Mutating a minibinder against a Geobacillus heme-degrading monooxygenase

The surface that this binder covers on the heme-degrading monooxygenase from Geobacillus is made of helices, neighbouring strands and the loops between them. It mixes aromatic and aliphatic side chains with charged residues and backbone groups available for hydrogen bonding. The binder is a helical protein of 88 residues. All structures and binding effects described here are computed predictions, and none is an experimental finding.

Target sequence: MTAMYLVANEIRVKKGFASQLVKRFEERKGIEKAPGFVRLDILVNEQPNNYDEVRVCTMWETKDAFIGWTKSEAFRKAHDQRGKAPLDYVLGNQMYAYEVALTFGG

Starting binder sequence: SEEEELNKKLIDVVSELVIQMMFGLSGIPSEELDENEEARKLVEEAEEKLYSILEQTEKKELREYVEDILYEIEEGGIKGLVEYLIGV

Predicted starting complex, target first:
């Protein structure tokens, strides 16, 4: 049986800019309809002194579901930057991928 | 058709870049990717495939997507590419 899969993009932004980045994720851009999509969580941590952290977490029924998303037209359109202002408040990011070993609801 | 095959190749190149950045380069700050030998090799191999696709198609939609990706690499290096390809 294939494990559920979690992908996280940890984005560091200039101090005070977390809410501006979070606002960009208010539009789902089709991910919510992707086969095998489970959940999207946008997490904010403003404790660091020199930056804010925004962590974009997506959970998938399987790793293959995530791979399928990366091949989709919706993925391509979600990352189309033509005609959009640059995000000069983004300092950098780190990406992580996990098999979900245990999950409990409630 | 030839154009359908090229489109599939392009989609596969992009998907492989994203996947390898998630697995092979997990936990590496984007600011360090341009000096990471594994990241440079991954992107160089992708560029070769992207240039090959560009040489084989006259379809503007395909050419524009390939050119956008190549432009991001030129403008911002691997850091810029990652920020361009990976978001939700």
């Amino acid at each position: 049986m294939t494990a559920m899969y979690l992908v996280a993009n940890e984005i560091r932004v200039k101090k005070g800019f977390a809410s501006q980045l979070v606002k960009r994720f208010e539009e789902r851009k089709g991910i919510e309809k992707a086969p095998g999509f489970v959940r999207l969580d946008i997490l904010v941590n403003e404790q660091p002194n020199n930056y804010d952290e925004v962590r974009v977490c997506t959970m998938w029924e399987t790793k293959d579901a995530f791979i399928g998303w990366t091949k989709s037209e919706a993925f391509r359109k979600a990352h189309d930057q033509r005609g959009k202002a640059p995000l000069d408040y983004v300092l950098g990011n780190q990406m992580y991928a996990y098999e979900v070993a245990l999950t409990f609801g409630g | 058709s030839e154009e359908e095959e090229l489109n599939k190749k392009l989609i596969d190149v992009v998907s492989e870049l994203v996947i390898q950045m998630m697995f092979g380069l997990s936990g590496i700050p984007s600011e360090e990717l341009d000096e990471n030998e594994e990241a440079r090799k991954l992107v160089e191999e992708a560029e070769e495939k992207l240039y090959s696709i560009l040489e084989q198609t006259e379809k503007k939609e395909l050419r524009e997507y390939v050119e956008d990706i190549l432009y991001e690499i030129e403008e911002g290096g691997i850091k810029g590419l990652v920020e361009y390809l990976i978001g939700v």

At the outset, the binder's first helix lies along target Phe66, Ile67, Thr70, Lys71 and Phe75, and the loop after it follows the target strand from Asn93 to Met95. Its fourth and fifth helices meet target Arg76, His79, Gln81 and Arg82. Each candidate carries mutations in the binder and is compared with the parent sequence, meaning the best design up to that point.

Once G27H/Y84Q is introduced, binding is expected to fall far below that of the parent sequence. Binder Gly27, in the loop, makes a backbone-to-backbone hydrogen bond with target Met95. His27 loses it, as Ser26 loses its own bond to Met95. In the fifth helix, Gln84 keeps the tyrosine's contact with target Gln81 and adds a hydrogen bond. The loop may need glycine's flexibility, though the mutations are not tested separately.

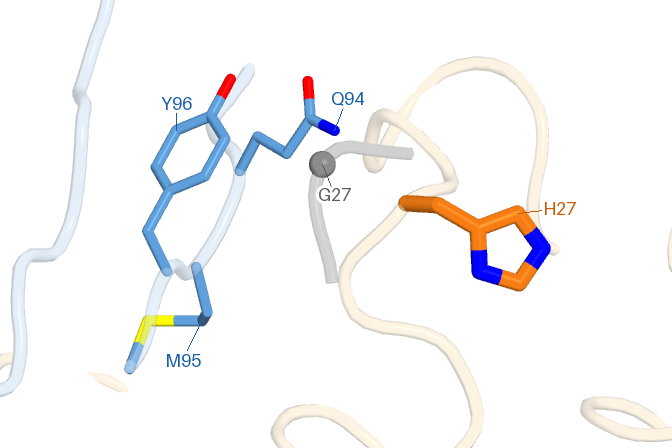
G27H beside target Gln94, Met95 and Tyr96, with the old side chain in gray, the new one in orange and target residues in blue. Each close-up shows one of several predicted models, with close polar atoms joined by dashes; some don't hold up in repeat predictions, and the text doesn't count them.

Under L62I, the interface is predicted to become stronger. Neither leucine nor isoleucine at this fourth-helix position has a steady contact with the target, but binder Tyr84 and Leu85 now settle against target His79. The branched side chain may adjust how the binder's helices fit together, an indirect effect. L62I enters the parent sequence.

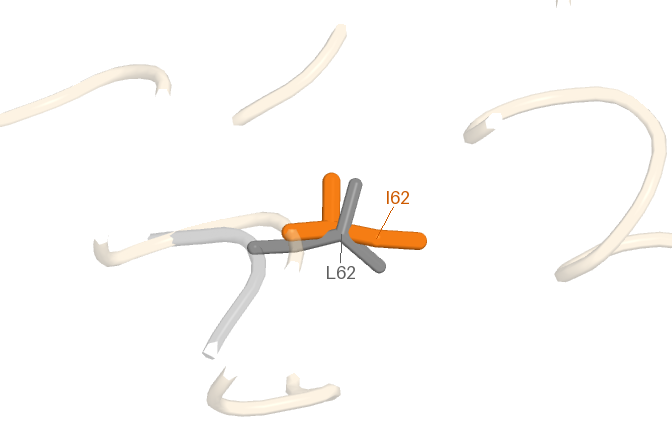
L62I, with no target residue near enough to be drawn.

For V88K, predicted binding moves sharply downward. Val88, the binder's terminal residue, rests on target Leu21, Phe25 and Leu87. Lysine leaves this hydrophobic patch and puts its positive charge near target Arg76. The pose shifts, and the first helix loses its salt bridge to target Lys71 and its hydrogen bond to Thr70. Lost burial and charge repulsion are both plausible causes.

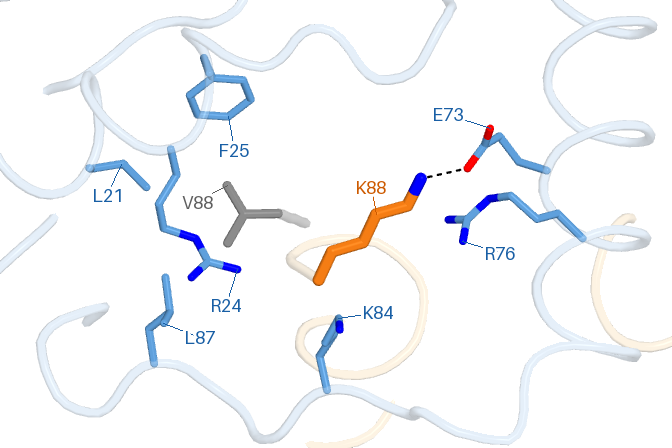
V88K with target Leu21, Arg24, Phe25, Arg76 and Leu87.

With Y65A/V88I in place, binding is expected to decrease. Binder Tyr65, in the fourth helix, lies against target Arg76 and His79 and hydrogen-bonds to the histidine, whereas alanine keeps no steady contact. Ile88 remains hydrophobic but trades the valine's partners for target Ile11 and Asn93. Either change could be responsible.

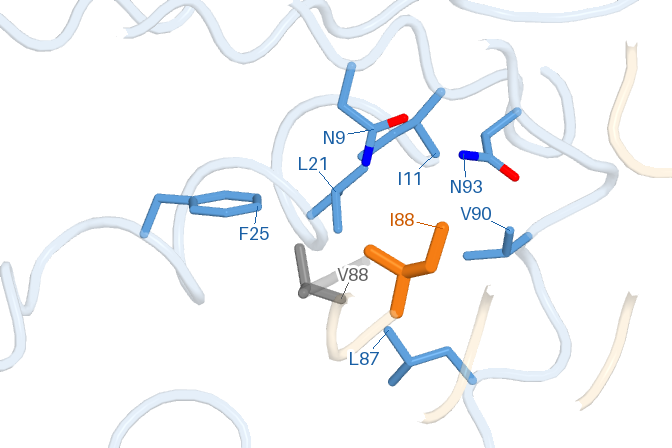
V88I among target Ile11, Leu21, Phe25, Leu87 and Asn93.

Under I28L/K79V, the modelled interface becomes weaker. Loop position 28 only grazes target Asn93 and Gln94 with either side chain, yet its neighbours Ser26 and Gly27 lose hydrogen bonds to that strand. In the fifth helix, valine cannot reproduce the bond from binder Lys79 to the backbone of target Leu91. Both changes may loosen the hold on the strand.

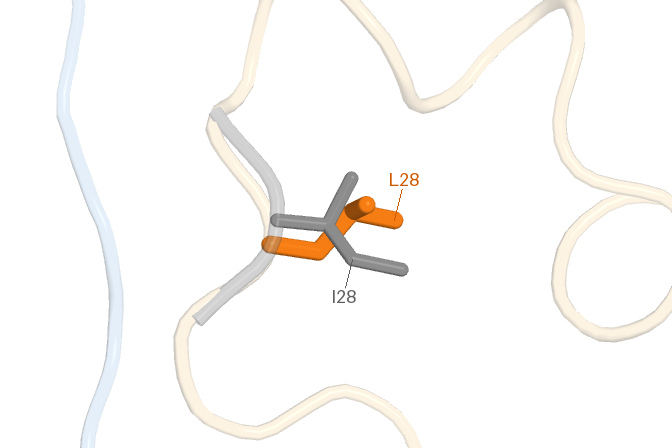
I28L, with no target residue within drawing range.

For Y65F, predicted binding stays about level. Removing the hydroxyl costs the hydrogen bond to target His79, but the ring still meets Arg76 and His79 and also reaches Asp80. The binder's first helix exchanges some contacts for others. In this pose the ring appears to matter more than the hydroxyl. The parent sequence keeps tyrosine.

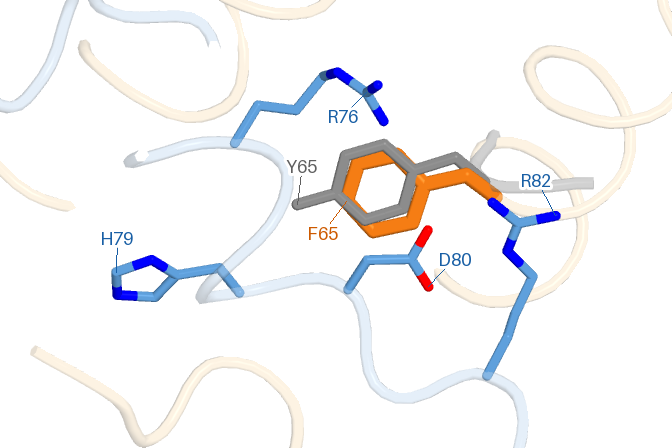
Y65F near target Arg76, His79, Asp80 and Arg82, with the old binder laid onto the new pose.

Once Y65N/L85M is introduced, binding is expected to drop. Asn65 hydrogen-bonds to target Arg82 but gives up the ring's contacts with Arg76 and His79. In the fifth helix, Met85 only brushes target His79, where leucine sat firmly, and binder Tyr84 leaves it too. The new polar bond seems a poor exchange for the packing lost around this histidine.

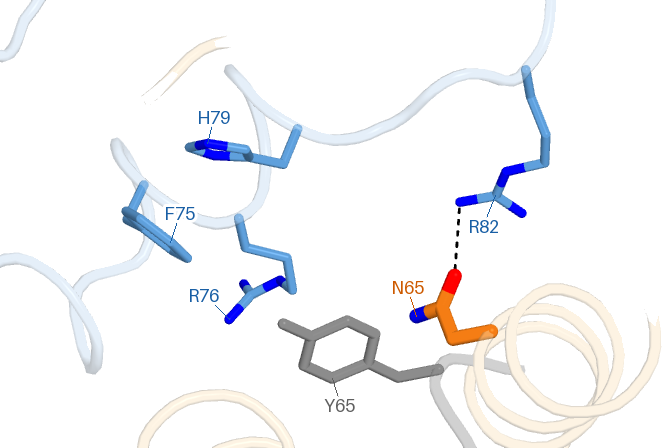
Y65N beside target Phe75, Arg76, His79 and Arg82.

Under E38K/E67N, the interface is predicted to strengthen. These positions, in the third and fourth helices, have no steady target contact before or after. Elsewhere, binder Asp68 gains a salt bridge with target Arg82, while Val88 loses touch with target Leu87. The pair makes the binder less negative, but the contacts do not clearly explain the gain or assign it to one mutation. Both are carried forward.

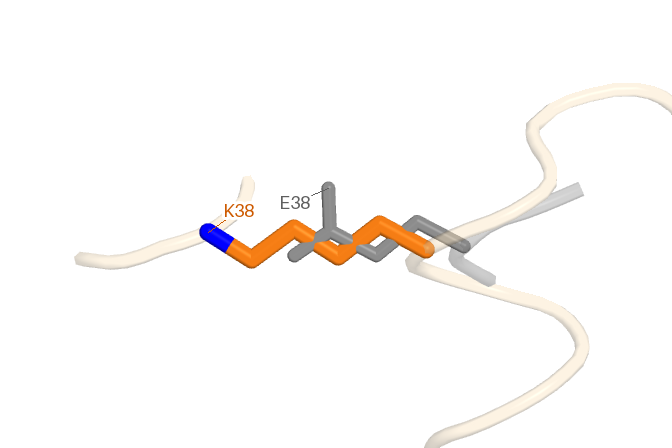
E38K, with no target residue close enough to show.

For Y65K/D68E, the predicted direction is steeply downward. Lys65 replaces none of the tyrosine's contacts with target Arg76 and His79. The longer Glu68 loses the aspartate's salt bridge to target Arg82 while staying near the like charge of target Asp80. Binder Glu64 also loses its bridge to Arg82, so the fourth helix gives up both packing and charge pairing.

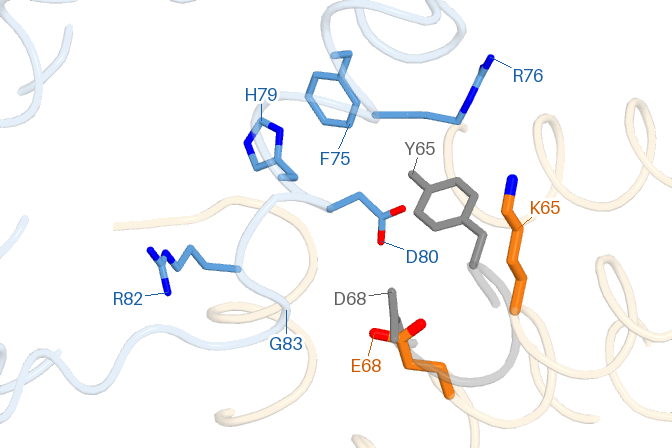
Y65K/D68E with target Phe75, Arg76, His79, Asp80 and Arg82.

With K8A/I86M, binding is expected to remain level with the parent sequence. Position 8, in the first helix, has no steady target contact as lysine or alanine. In the fifth helix, Ile86 touches target Asn9 and Met95, and methionine retains only Met95. One hydrophobic side chain seems to stand in for the other, and neither mutation is kept.

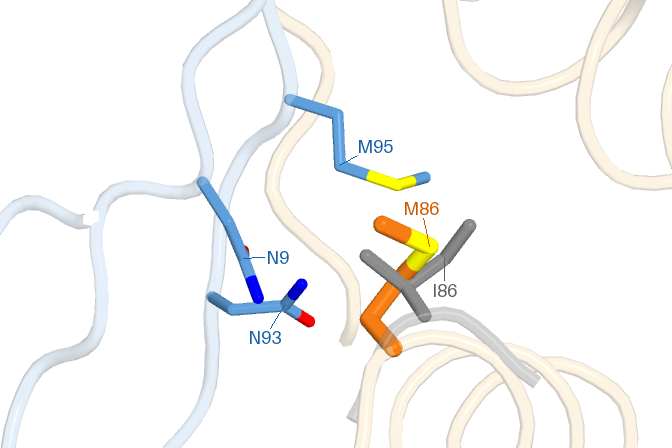
I86M near target Asn9, Asn93 and Met95.

Under D68A/K79W, the modelled interface becomes much weaker. Ala68 still touches target Arg82 but cannot form a salt bridge. Trp79 covers target Leu91 and Gly92, which the lysine now only skims, while binder Gly27 and Tyr65 lose hydrogen bonds to target Gln94 and His79. The added bulk does not appear to compensate for the polar losses, and may contribute to them.

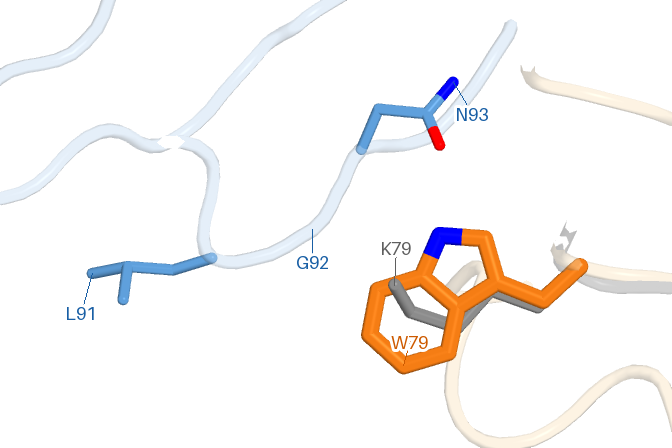
K79W against target Leu91, Gly92 and Asn93.

For Y65W/V88A, predicted binding heads far downward. Trp65 keeps target Arg76 and reaches Asp80 but loses His79. Ala88 leaves target Ile11, the valine's current partner, for Ala78 and His79. The binder's first helix also loses contacts with target Thr70 and Lys71. Enlarging one side chain while shrinking the other may unseat the binder, though their shares are unknown.

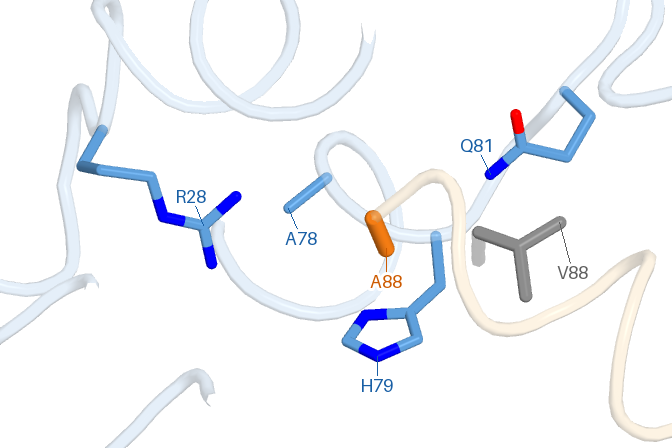
V88A with target Arg28, Ala78, His79 and Gln81, the old binder laid onto the new pose.

Once I86M is considered alone, binding is expected to stay about the same. Methionine again holds target Met95 and lets go of Asn9, and binder Glu64 loses its salt bridge to target Arg82. This supports the view that the swap is tolerated but offers little by itself. The parent sequence is unchanged.

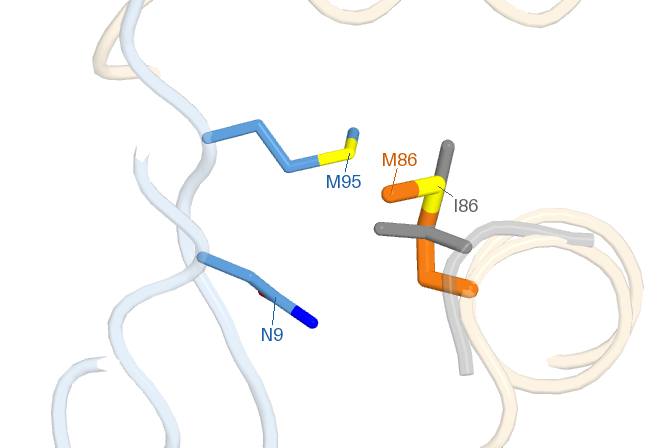
I86M beside target Asn9 and Met95.

Under S30A/I86M, the interface is predicted to become stronger. Ser30, in the second helix, is tied to target Asn93 through side-chain and backbone hydrogen bonds. Ala30 instead sits against target Leu91 and pairs with its backbone. The pose shifts, bringing Met86 to target Ile11 and Asn93, Met22 to target Phe75, and Phe23 to target Met95. Since I86M alone is neutral, S30A appears to make the difference, perhaps by freeing the binder to slide along the strand, although it may need the methionine. Both join the parent sequence.

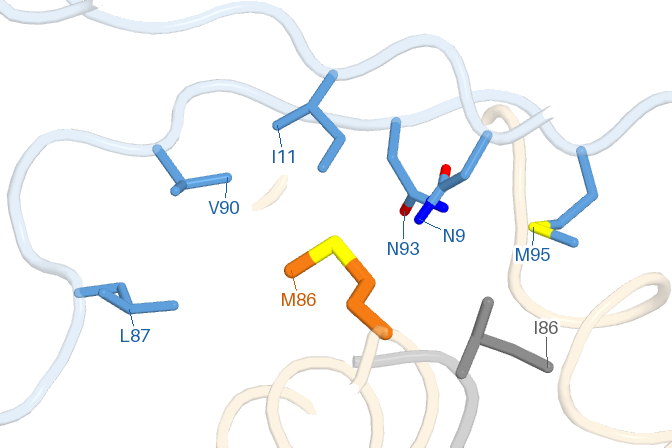
I86M among target Asn9, Ile11, Asn93 and Met95.

For M22R/E72N, predicted binding goes strongly downward. Met22, in the first helix, rests on target Phe75. Arginine instead hydrogen-bonds to target His79 and touches Met95, and in the shifted pose the helix loses polar links to target Thr70 and Lys71. In the fourth helix, Asn72 removes a like charge near target Asp80 but loses contact with Gln81. A charge at a hydrophobic site is the likelier problem, though it is not isolated.

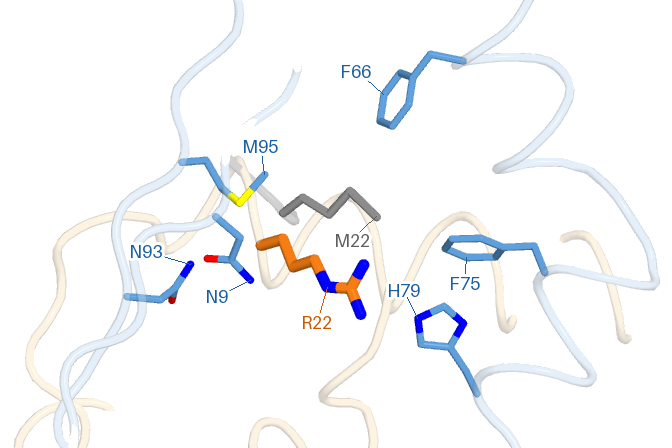
M22R with target Phe66, Phe75, His79 and Met95.

With V13E/E61Q, binding is expected to hold level. Position 13, in the first helix, has no steady target contact either way. In the fourth helix, Glu61 only grazes target Arg76, while the neutral glutamine lies against target Glu73. Gains and losses elsewhere seem to balance, and the parent sequence stands.

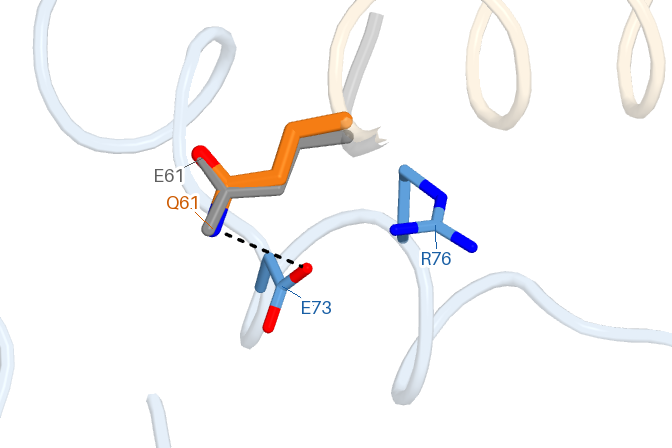
E61Q near target Glu73 and Arg76.

Under Y65F, now made in the parent sequence carrying S30A/I86M, the interface is predicted to become far weaker, and no reliable pose emerges. Binder Tyr65 here lies against target Phe75 and Arg76 and hydrogen-bonds to the backbone of Thr70, a bond phenylalanine cannot make. The same mutation was neutral earlier, so the hydroxyl may have become important with the change in pose. Without a dependable structure, that explanation is tentative.

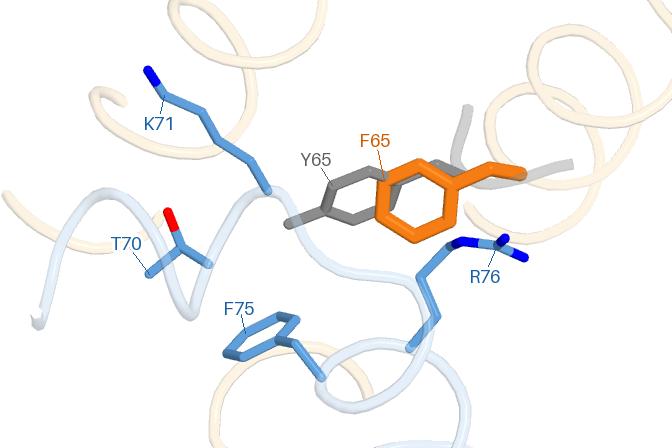
Y65F with target Thr70, Lys71, Phe75 and Arg76, the variant laid onto the earlier design's pose.

The best design overall carries S30A/E38K/L62I/E67N/I86M. It is predicted to bind far better than the starting binder, and its interface is modelled with confidence.

Final binder sequence: SEEEELNKKLIDVVSELVIQMMFGLSGIPAEELDENEKARKLVEEAEEKLYSILEQTEKKEIREYVNDILYEIEEGGIKGLVEYLMGV

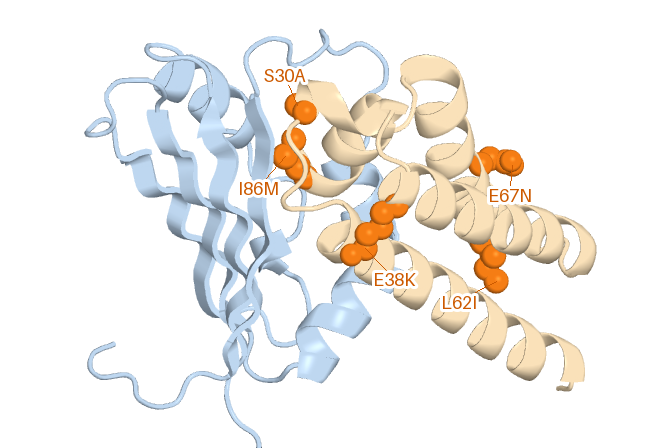
The final complex, with the target in pale blue, the binder in pale orange and side chains that differ from the start as orange spheres.

Against this target, the predictions favor a first helix that sets hydrophobic Val18, Ile19 and Met22 against target Phe66 and Phe75, with Phe23 on target Met95 to Ala97. Binder Asp12 and Ser15 add polar links to target Lys71 and Thr70. Along the target strand from Leu91 to Met95, they favor small binder residues that allow close hydrogen bonding: Ser26, Gly27 and Ala30.

In the fourth helix, the predictions favor tyrosine at 65, with both ring and hydroxyl in the final pose, and acidic Glu64 and Asp68 facing target Arg76 and Arg82. Beyond it, binder Tyr84 and Leu85 hold target His79, hydrophobic Met86 meets target Ile11, and Val88 covers target Leu21, Phe25 and Leu87. The changes to avoid are a positive charge at 88, loss of the tyrosine at 65 and, on the weaker evidence of paired mutations, arginine at 22, bulk at 27, or replacement of Asp68 or Lys79. Positions away from the target can also improve predicted binding, and a mutation tolerated in one pose needs checking again when the pose moves.